# A nanobody against a baseplate J/gp47 family protein

A tyrosine stands out from a helix on the target, a bacterial protein of the baseplate J/gp47 family. Its ring offers a broad surface to lean against, while its hydroxyl can form hydrogen bonds. The binder is a nanobody of 119 residues. All structures and binding effects described here are computed, not measured.

Target sequence: DAVRPVGSTFGVFAPVLVTANEAMATTTASGYKHAAIVALVQAAVQSYINGLVIGQTLPYTKLSQLAYGASPAVTNVTGITLNGGTADLTATNQQVIKAGTISVT

Starting nanobody: QVQLQESGGGLVQAGGSLRLSCAASGITISDYFLAWYRQTPGKQRERIAIIFDDGGTFYVDSVKGRFTISRDDAKNTMYLQMNSLIPEDTAVYYCNLQDPLSPSGPQFWGRGTQVTVSS

Modelled complex:
């Protein structure tokens, strides 16, 4: 039709997805169910990562912040990795970061 | 060596206010998450407030709206402003530094300061 399908597709690029796989171990305060706290942390991490926009970096230390902010029952966080390492995960103006495997124990 | 020194505790009437300070030496707080914990006898220590290195904060419901955590990185000191105190706030208050990269670092703790709220 006269809808500009050619015009609307030229020069438009979908961003390339950069997958963020993260792992961490949490310590839960006595009197709390560890599994419930792990679930809160996992949800907080996943939600944050999937809310990132094109070009936005995922700082490695943000993962720690998300865990402590998910519940006051989180008393320690160890073994944090982001794609197997400790570097920030960057994105170009053509890339967006999305959550892959979010492992919290 | 690393030392965290709390001050500003004491006896206060219900409805009153206190401001706790935690001065750090041997460590630079700017790179750390900072927290206040409190402990009553027979109970485990609970985290009641945390302030992150970007200034974001999180509070437990029992103190939200009454307590304010803050940091002054230039003075290497954090604070807890405690308003509208109630007897249930009676506890030993501890400051705590948490390494954002915590895969290997121990937490650092102050010695604690007593807050007693009389009715």
């Amino acid at each position: 039709d006269a809808v500009r399908p050619v015009g609307s597709t030229f020069g438009v690029f979908a961003p390339v997805l950069v997958t963020a796989n993260e792992a961490m171990a949490t310590t839960t305060a006595s009197g709390y169910k560890h599994a419930a706290i792990v679930a809160l942390v996992q949800a907080a991490v996943q939600s944050y990562i999937n809310g990132l926009v094109i070009g936005q970096t995922l700082p490695y230390t943000k993962l720690s912040q998300l865990a402590y902010g998910a519940s006051p029952a989180v008393t320690n966080v160890t073994g944090i990795t982001l794609n197997g390492g400790t570097a920030d995960l960057t994105a170009t103006n053509q890339q967006v970061i999305k959550a892959g495997t979010i492992s919290v124990t | 060596q690393v030392q965290l020194q709390e001050s500003g505790g004491g006896l206060v009437q219900a409805g009153g206010s206190l401001r706790l300070s935690c001065a750090a030496s041997g460590i630079t707080i700017s790179d750390y998450f900072l927290a206040w914990y409190r402990q009553t006898p027979g109970k485990q220590r609970e985290r009641i407030a945390i302030i992150f290195d970007d200034g974001g904060t999180f509070y437990v419901d029992s103190v939200k709206g009454r307590f304010t955590i803050s940091r002054d990185d230039a003075k290497n000191t954090m604070y807890l402003q405690m308003n509208s105190l109630i007897p249930e706030d009676t506890a030993v208050y501890y400051c705590n530094l948490q390494d954002p990269l915590s895969p290997s670092g121990p937490q650092f703790w102050g010695r604690g300061t007593q807050v007693t709220v009389s009715s």

Numbering runs sequentially along each chain, without an antibody numbering scheme. The tyrosine is target Y68, and the starting nanobody surrounds it with F33, R47, I50, F52 and Q98. Framework residue R47 also hydrogen-bonds to the target backbone at Y68, S71 and V74, and Q107 in CDR3 does so at T75.

Every replacement is in the nanobody. Each mutant is built on and compared with the current lead, which at first is the starting sequence.

## CDR1 and CDR2 along the helix

F33 in CDR1 rests against target S64, Q65 and Y68, while D54 in CDR2 grazes target K62 and Q65. What happens to binding if we go with F33Y+D54Q?

Predicted binding gets much weaker, and no reliable pose emerges. The added hydroxyl may crowd the helix, or removing a negative charge near K62 may be costly, but the two effects cannot be separated.

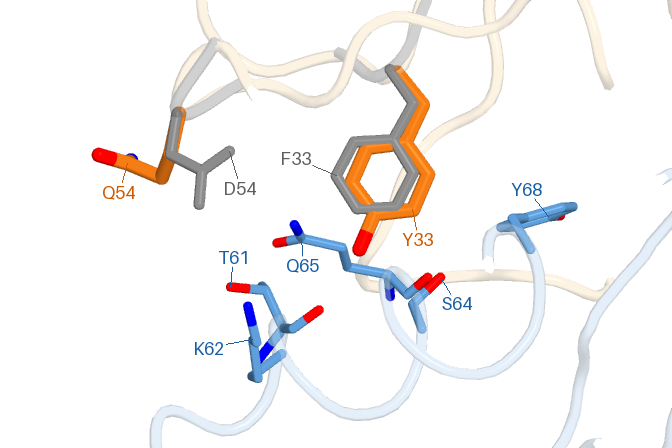
F33Y+D54Q on the current lead's pose near target K62, Q65 and Y68, with old side chains gray, new ones orange and target residues blue. Only one of the repeated predictions is pictured each time, with dashes for its possible hydrogen bonds; a bond that most other predictions lack is treated as absent in the text.

Take F52L+F58L+L101F+P103A. In CDR2, F52 lies against target Q65 and Y68, and F58 against P72. In CDR3, L101 meets target Y60 and T61, and P103 brushes V77, T78 and I80. Is this mutant expected to keep, gain or lose binding?

It is likely to lose a great deal. With no dependable placement there are no new contacts to read, though trading two flat rings for leucines plausibly removes useful packing surface.

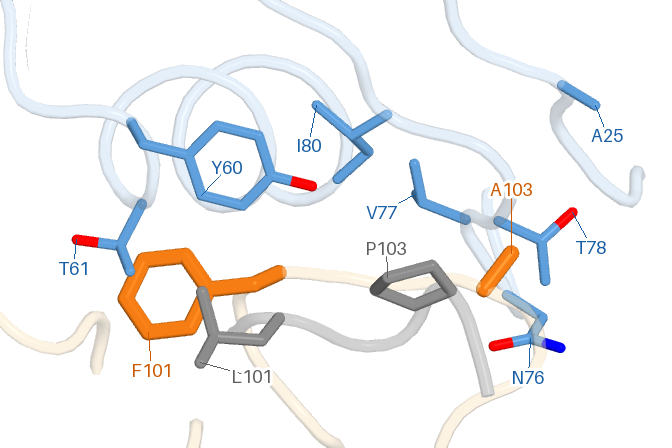
P103A and L101F on the current lead's pose, near target Y60, T61, V77 and I80.

F52Y+D53E+L101Y+S102R puts tyrosines at two contact positions, F52 beside target Q65 and Y68, and L101 beside Y60 and T61. Neither D53 nor S102 touches the target consistently. Would you keep this mutant or drop it?

Drop it; predicted binding suffers badly, and the pose is uncertain. Even the ring-preserving F52Y could be costly if its hydroxyl is buried without a partner, but the other replacements may be responsible.

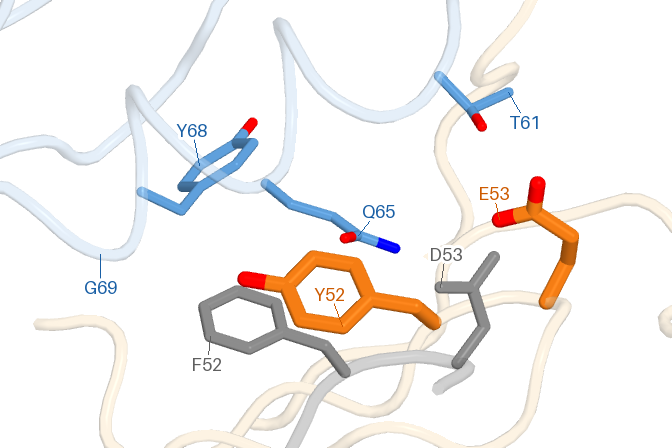
F52Y+D53E near target T61, Q65, Y68 and G69.

F52I+F58M changes only the CDR2 phenylalanines, which cover target Q65, Y68 and P72. How does binding respond?

It is predicted to weaken sharply, with no trustworthy pose. Both new side chains are hydrophobic, which suggests that at least one of these positions also depends on shape.

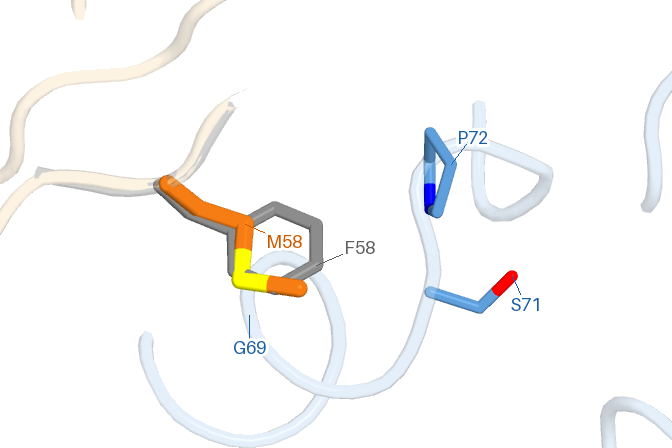
F58M on the current lead's pose, near target G69, S71 and P72.

## The tyrosine and the helix leading up to it

In I50M+F52H+D99S+L101S, the original I50 and F52 both touch target Y68, L101 touches Y60 and T61, and D99 has no regular partner. Should we expect binding to hold, rise or fall?

It is likely to fall steeply, and the mutant finds no convincing position. Histidine and serine make two hydrophobic contacts more polar, while methionine is more flexible than isoleucine. Any of these could loosen the fit.

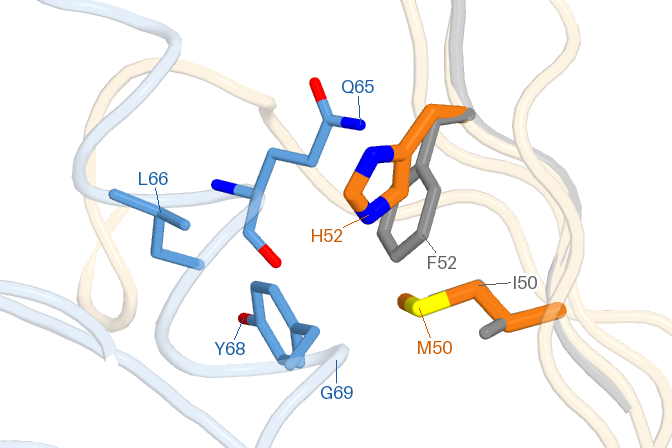
F52H and I50M on the current lead's pose, near target Q65, Y68 and G69.

F52L+Q98M+S102D+P103T alters two neighbors of target Y68, namely F52 and Q98. It also changes the noncontacting S102 and P103, which skims target V77, T78 and I80. Is it one to keep or drop?

Drop it; modelled binding is far poorer and the placement unreliable. Leucine, tyrosine, isoleucine and histidine at 52 have all appeared in such mutants. That suggests phenylalanine matters there, although it is never replaced alone.

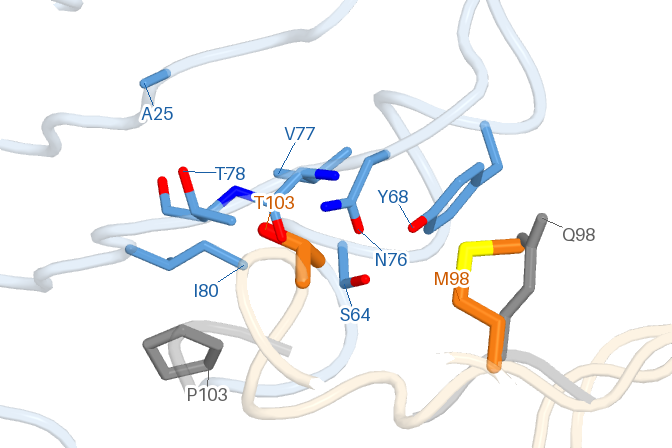
P103T and Q98M on the current lead's pose, near target Y68, V77 and I80.

Consider F33N+D54W+P100V+L101H. F33 covers target S64, Q65 and Y68, and D54 lies at the edge of K62 and Q65. The backbone of P100 hydrogen-bonds to target S64, and L101 leans on Y60 and T61. What becomes of binding?

It gets much weaker in the prediction, with no settled pose. Losing the ring at 33 and putting a bulky tryptophan in place of an acid near K62 are both plausible causes.

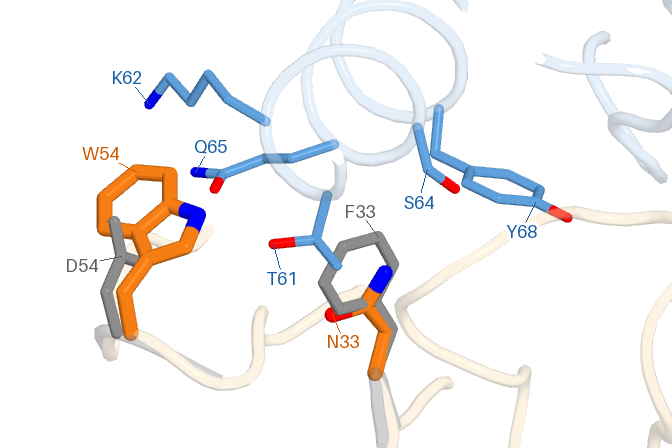
D54W and F33N on the current lead's pose, near target K62, S64, Q65 and Y68.

## CDR3 between the helix and the neighboring loop

F33H+L101K+P103I+G105P changes F33 against target S64, Q65 and Y68, L101 against Y60 and T61, and P103 at the fringe of V77, T78 and I80. G105 makes no steady contact. Is the mutant expected to keep, gain or lose binding?

It is likely to gain a great deal, and it becomes the current lead. H33 still lies against Q65 and Y68 and adds a hydrogen bond to S64, so its polar ring seems suited to this partly polar surface. I103 pairs its backbone with that of target G79 and I80 and nestles against G79 and T86.

K101 retains the T61 contact, P105 grazes target V77, and nanobody Q107 gains a hydrogen bond to target N76. Moving the proline may reshape CDR3 favorably, but no single replacement can claim the gain.

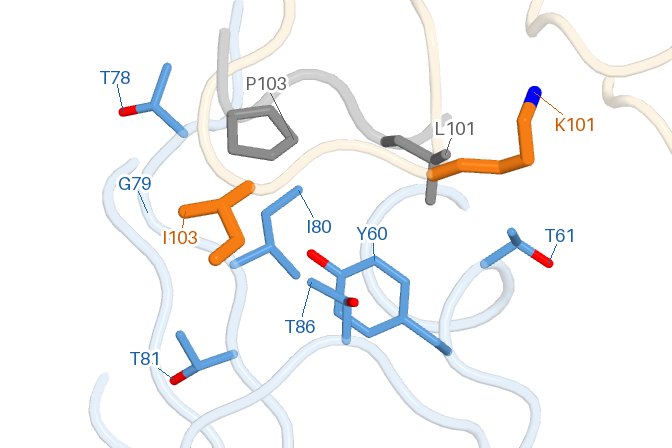
P103I and L101K near target Y60, T61, G79, I80 and T86.

In this lead, Q98 both touches and hydrogen-bonds to target Y68, and P100 sits against target T61. Would you keep or drop Q98V+P100F?

Keep it; predicted binding improves, making this the current lead. V98 stays against Y68 without the hydrogen bond, and F100 stays against T61. Nanobody I103 also loses its backbone bond to target I80. Better hydrophobic fit may outweigh these losses, though the contacts alone do not explain the gain.

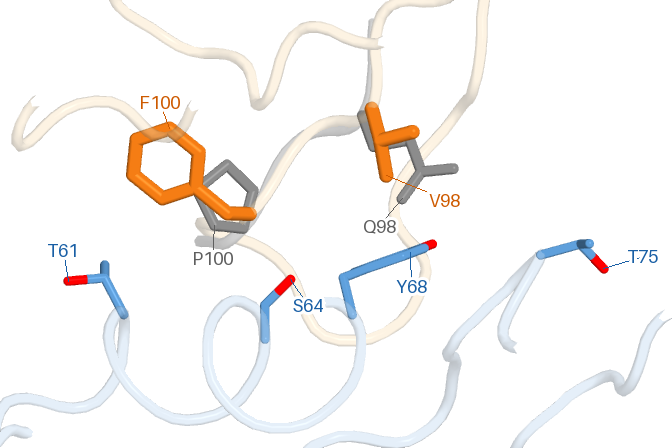
Q98V+P100F near target T61, S64, Y68 and T75.

At the tip of CDR3, S102 brushes target Y60 and P105 brushes V77 and T78. Between them, I103 rests on target G79 and T86 and forms a backbone bond with G79. What happens to binding with S102L+I103R+P105T?

Predicted binding gets weaker. L102 only skims Y60 and T86, while R103 and T105 have no lasting contacts. A long, charged arginine and the loss of proline's rigidity probably unsettle the tip.

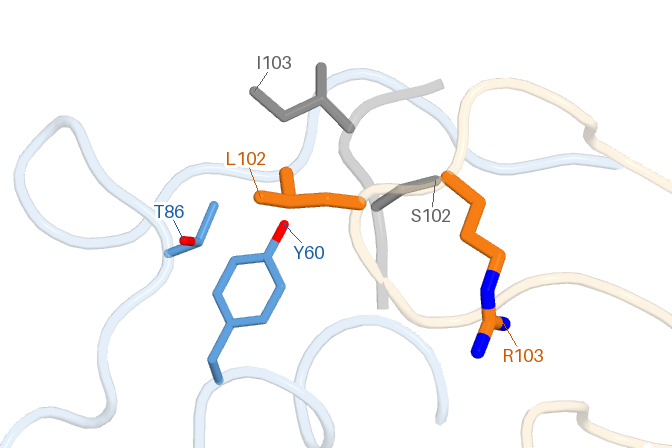
I103R and S102L near target Y60 and T86, with the current lead overlaid on the mutant's pose.

## The rim of the helix

T28P+Y32A+G56S changes two CDR1 residues and one CDR2 residue, none in steady contact with the target. Should binding stay level, rise or fall?

It is likely to rise, and this mutant becomes the current lead. S56 hydrogen-bonds to target Q65, while P28 and A32 remain off the interface. Elsewhere, H33 gains a bond to the backbone of Q65, F52 reaches target G69 and P105 settles against I80, although R47 stops resting on Y68. The serine offers a direct explanation, but the CDR1 replacements could help by shaping their loop.

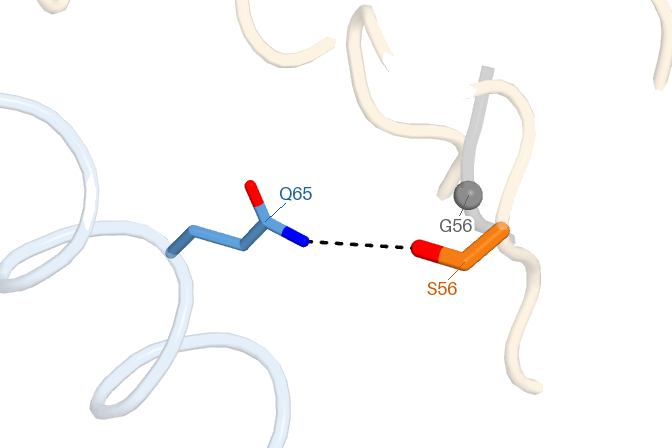
G56S beside target Q65.

L34M+D99E+F100V changes L34 in CDR1 and D99 in CDR3, neither a regular contact, along with F100 against target T61. Keep it or drop it?

Either way; predicted binding hardly shifts, so the lead stays. V100 still meets T61, and M34 and E99 make no steady contact. D53 gains a hydrogen bond to target T61, R47 returns to Y68 and F58 meets P72. These may offset the loss of H33's bond to the Q65 backbone, F52's contact with G69, and a salt bridge that the lead makes between D54 and target K62.

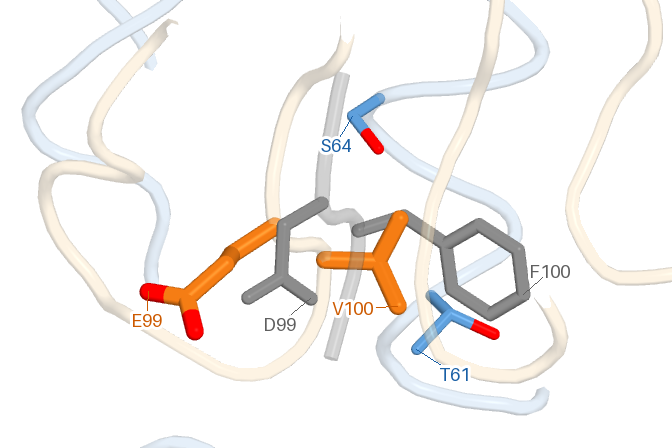
F100V and D99E near target T61 and S64.

Besides that salt bridge, D54 hydrogen-bonds to target Q65, as does S56. F58 lies against target G69, and P105 against I80. What does D54S+S56H+F58I+P105Q do to binding?

It is predicted to get much weaker. I58 keeps the G69 contact, and Q105 keeps I80 while bonding to target S64, but S54 and H56 merely graze Q65. H33 loses both its bond to the Q65 backbone and its contact with Y68, and F52 leaves G69. Dismantling the polar network around Q65 is a likely cause.

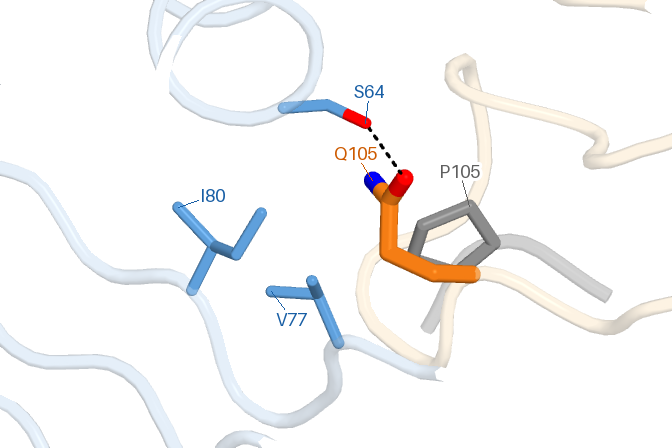
P105Q near target S64, V77 and I80.

F58L+D99E+F100V replaces the rings against target G69 and T61, together with the noncontacting D99. Is it expected to keep, gain or lose binding?

It is likely to keep it, and the lead is unchanged. L58 and V100 preserve those contacts, and E99 makes none. R47 regains Y68 and the S102 backbone bonds to target Y60, while the D54 salt bridge, H33's bond to the Q65 backbone and F52's G69 contact disappear. In this setting, neither 58 nor 100 seems to require a ring.

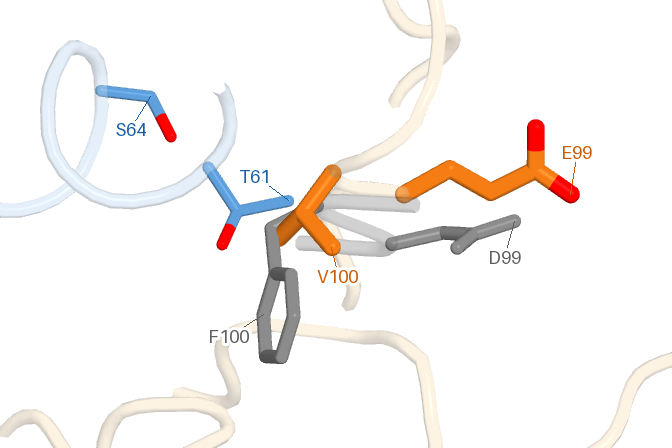
F100V and D99E beside target T61 and S64.

L34M+F58L pairs a change at L34, off the interface, with one at F58, against target G69. Would you keep this mutant?

Drop it; predicted binding suffers. L58 still meets G69 and M34 stays out of contact, but D54 loses its salt bridge to target K62. That loss cannot be the whole explanation, since both mutants containing D99E+F100V tolerate it. The effect of these replacements seems to depend on what accompanies them.

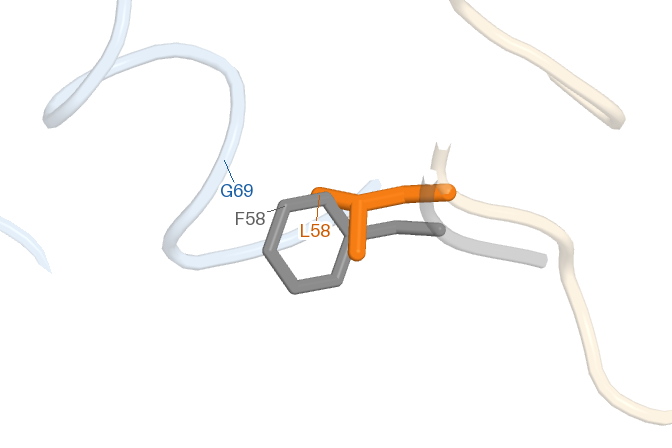
F58L beside target G69.

## The tip and flanks of CDR3

I103 rests against target T86, and P105 against target I80. What happens to binding if we go with I103N+P105W?

It gets much weaker in the model. W105 spreads across target Y60, T61, S64 and I80, but N103 has no steady partner. V98 leaves Y68, F52 leaves G69, and H33 loses its bond to the Q65 backbone. The tryptophan may wedge the surfaces apart, while asparagine gives up a hydrophobic anchor.

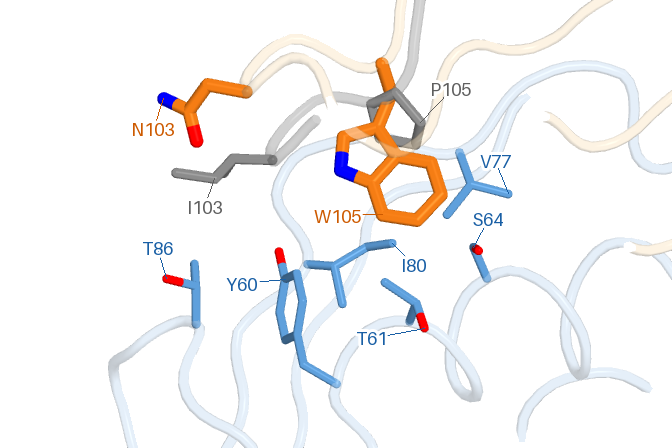
I103N+P105W near target Y60, T61, S64, I80 and T86.

V98 touches target Y68, K101 brushes T61, and Q107 hydrogen-bonds to N76 and the backbone of T75. Is V98Q+K101G+Q107E expected to keep, gain or lose binding?

It is likely to lose heavily. Q98 restores a hydrogen bond to Y68, but G101 makes no steady contact and E107 only grazes T75. The D54 salt bridge, H33's bond to the Q65 backbone and F52's G69 contact also go. Glutamate lacks the amide hydrogens that glutamine can donate to the strand, and glycine may slacken the loop.

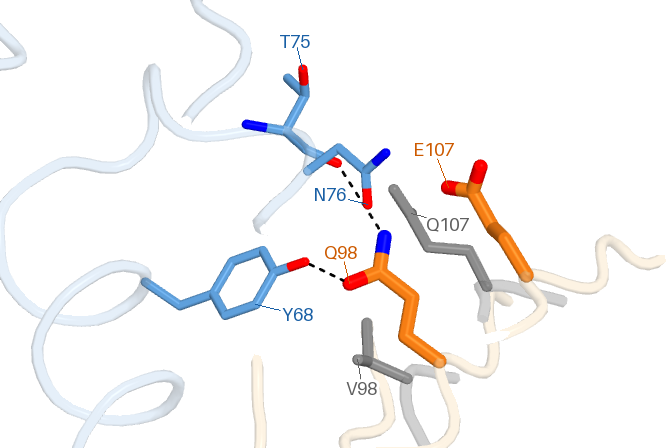
Q107E and V98Q near target Y68, T75 and N76.

## What this target wants from a binder

The best design overall carries T28P+Y32A+F33H+G56S+Q98V+P100F+L101K+P103I+G105P. It is predicted to bind far better than the start, with a confidently modelled interface.

Final nanobody: QVQLQESGGGLVQAGGSLRLSCAASGIPISDAHLAWYRQTPGKQRERIAIIFDDGSTFYVDSVKGRFTISRDDAKNTMYLQMNSLIPEDTAVYYCNLVDFKSISPPQFWGRGTQVTVSS

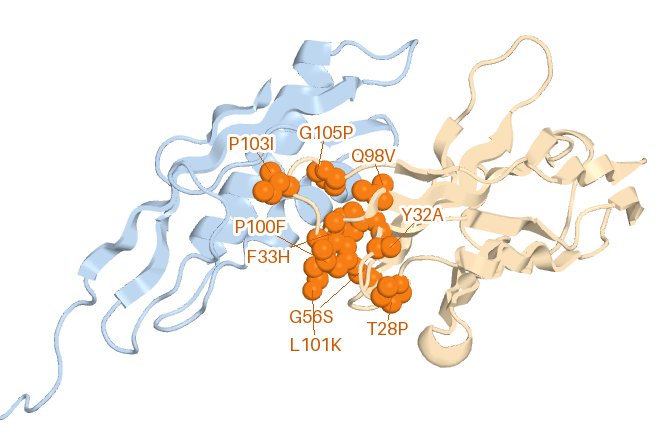
The final complex, with the target pale blue, the nanobody pale orange and side chains that differ from the start as orange spheres.

The predictions favor hydrophobic cover for target Y68, supplied by nanobody I50, F52 and V98. Next to it, they favor polar partners for the helix: histidine at 33 for S64 and Q65, serine at 56 for Q65, and aspartate at 54 for K62 and Q65. Positions 58 and 100 meet target G69 and T61 with hydrophobic side chains, which can be smaller than phenylalanine in some combinations.

Beyond the helix, the favored CDR3 has I103 against target T86, P105 against I80, and a glutamine at 107 bonding to T75 and N76. In the framework, R47 holds the target backbone at Y68, S71 and V74, V60 meets P72, and Q44 meets S30, though none of these nanobody residues is varied.

Since every mutant combines replacements, the warnings are inferences. The predictions argue against replacing F52, stripping the polar partners from target Q65, putting polar or charged side chains at 103, adding bulk at 105, or placing an acid at 107.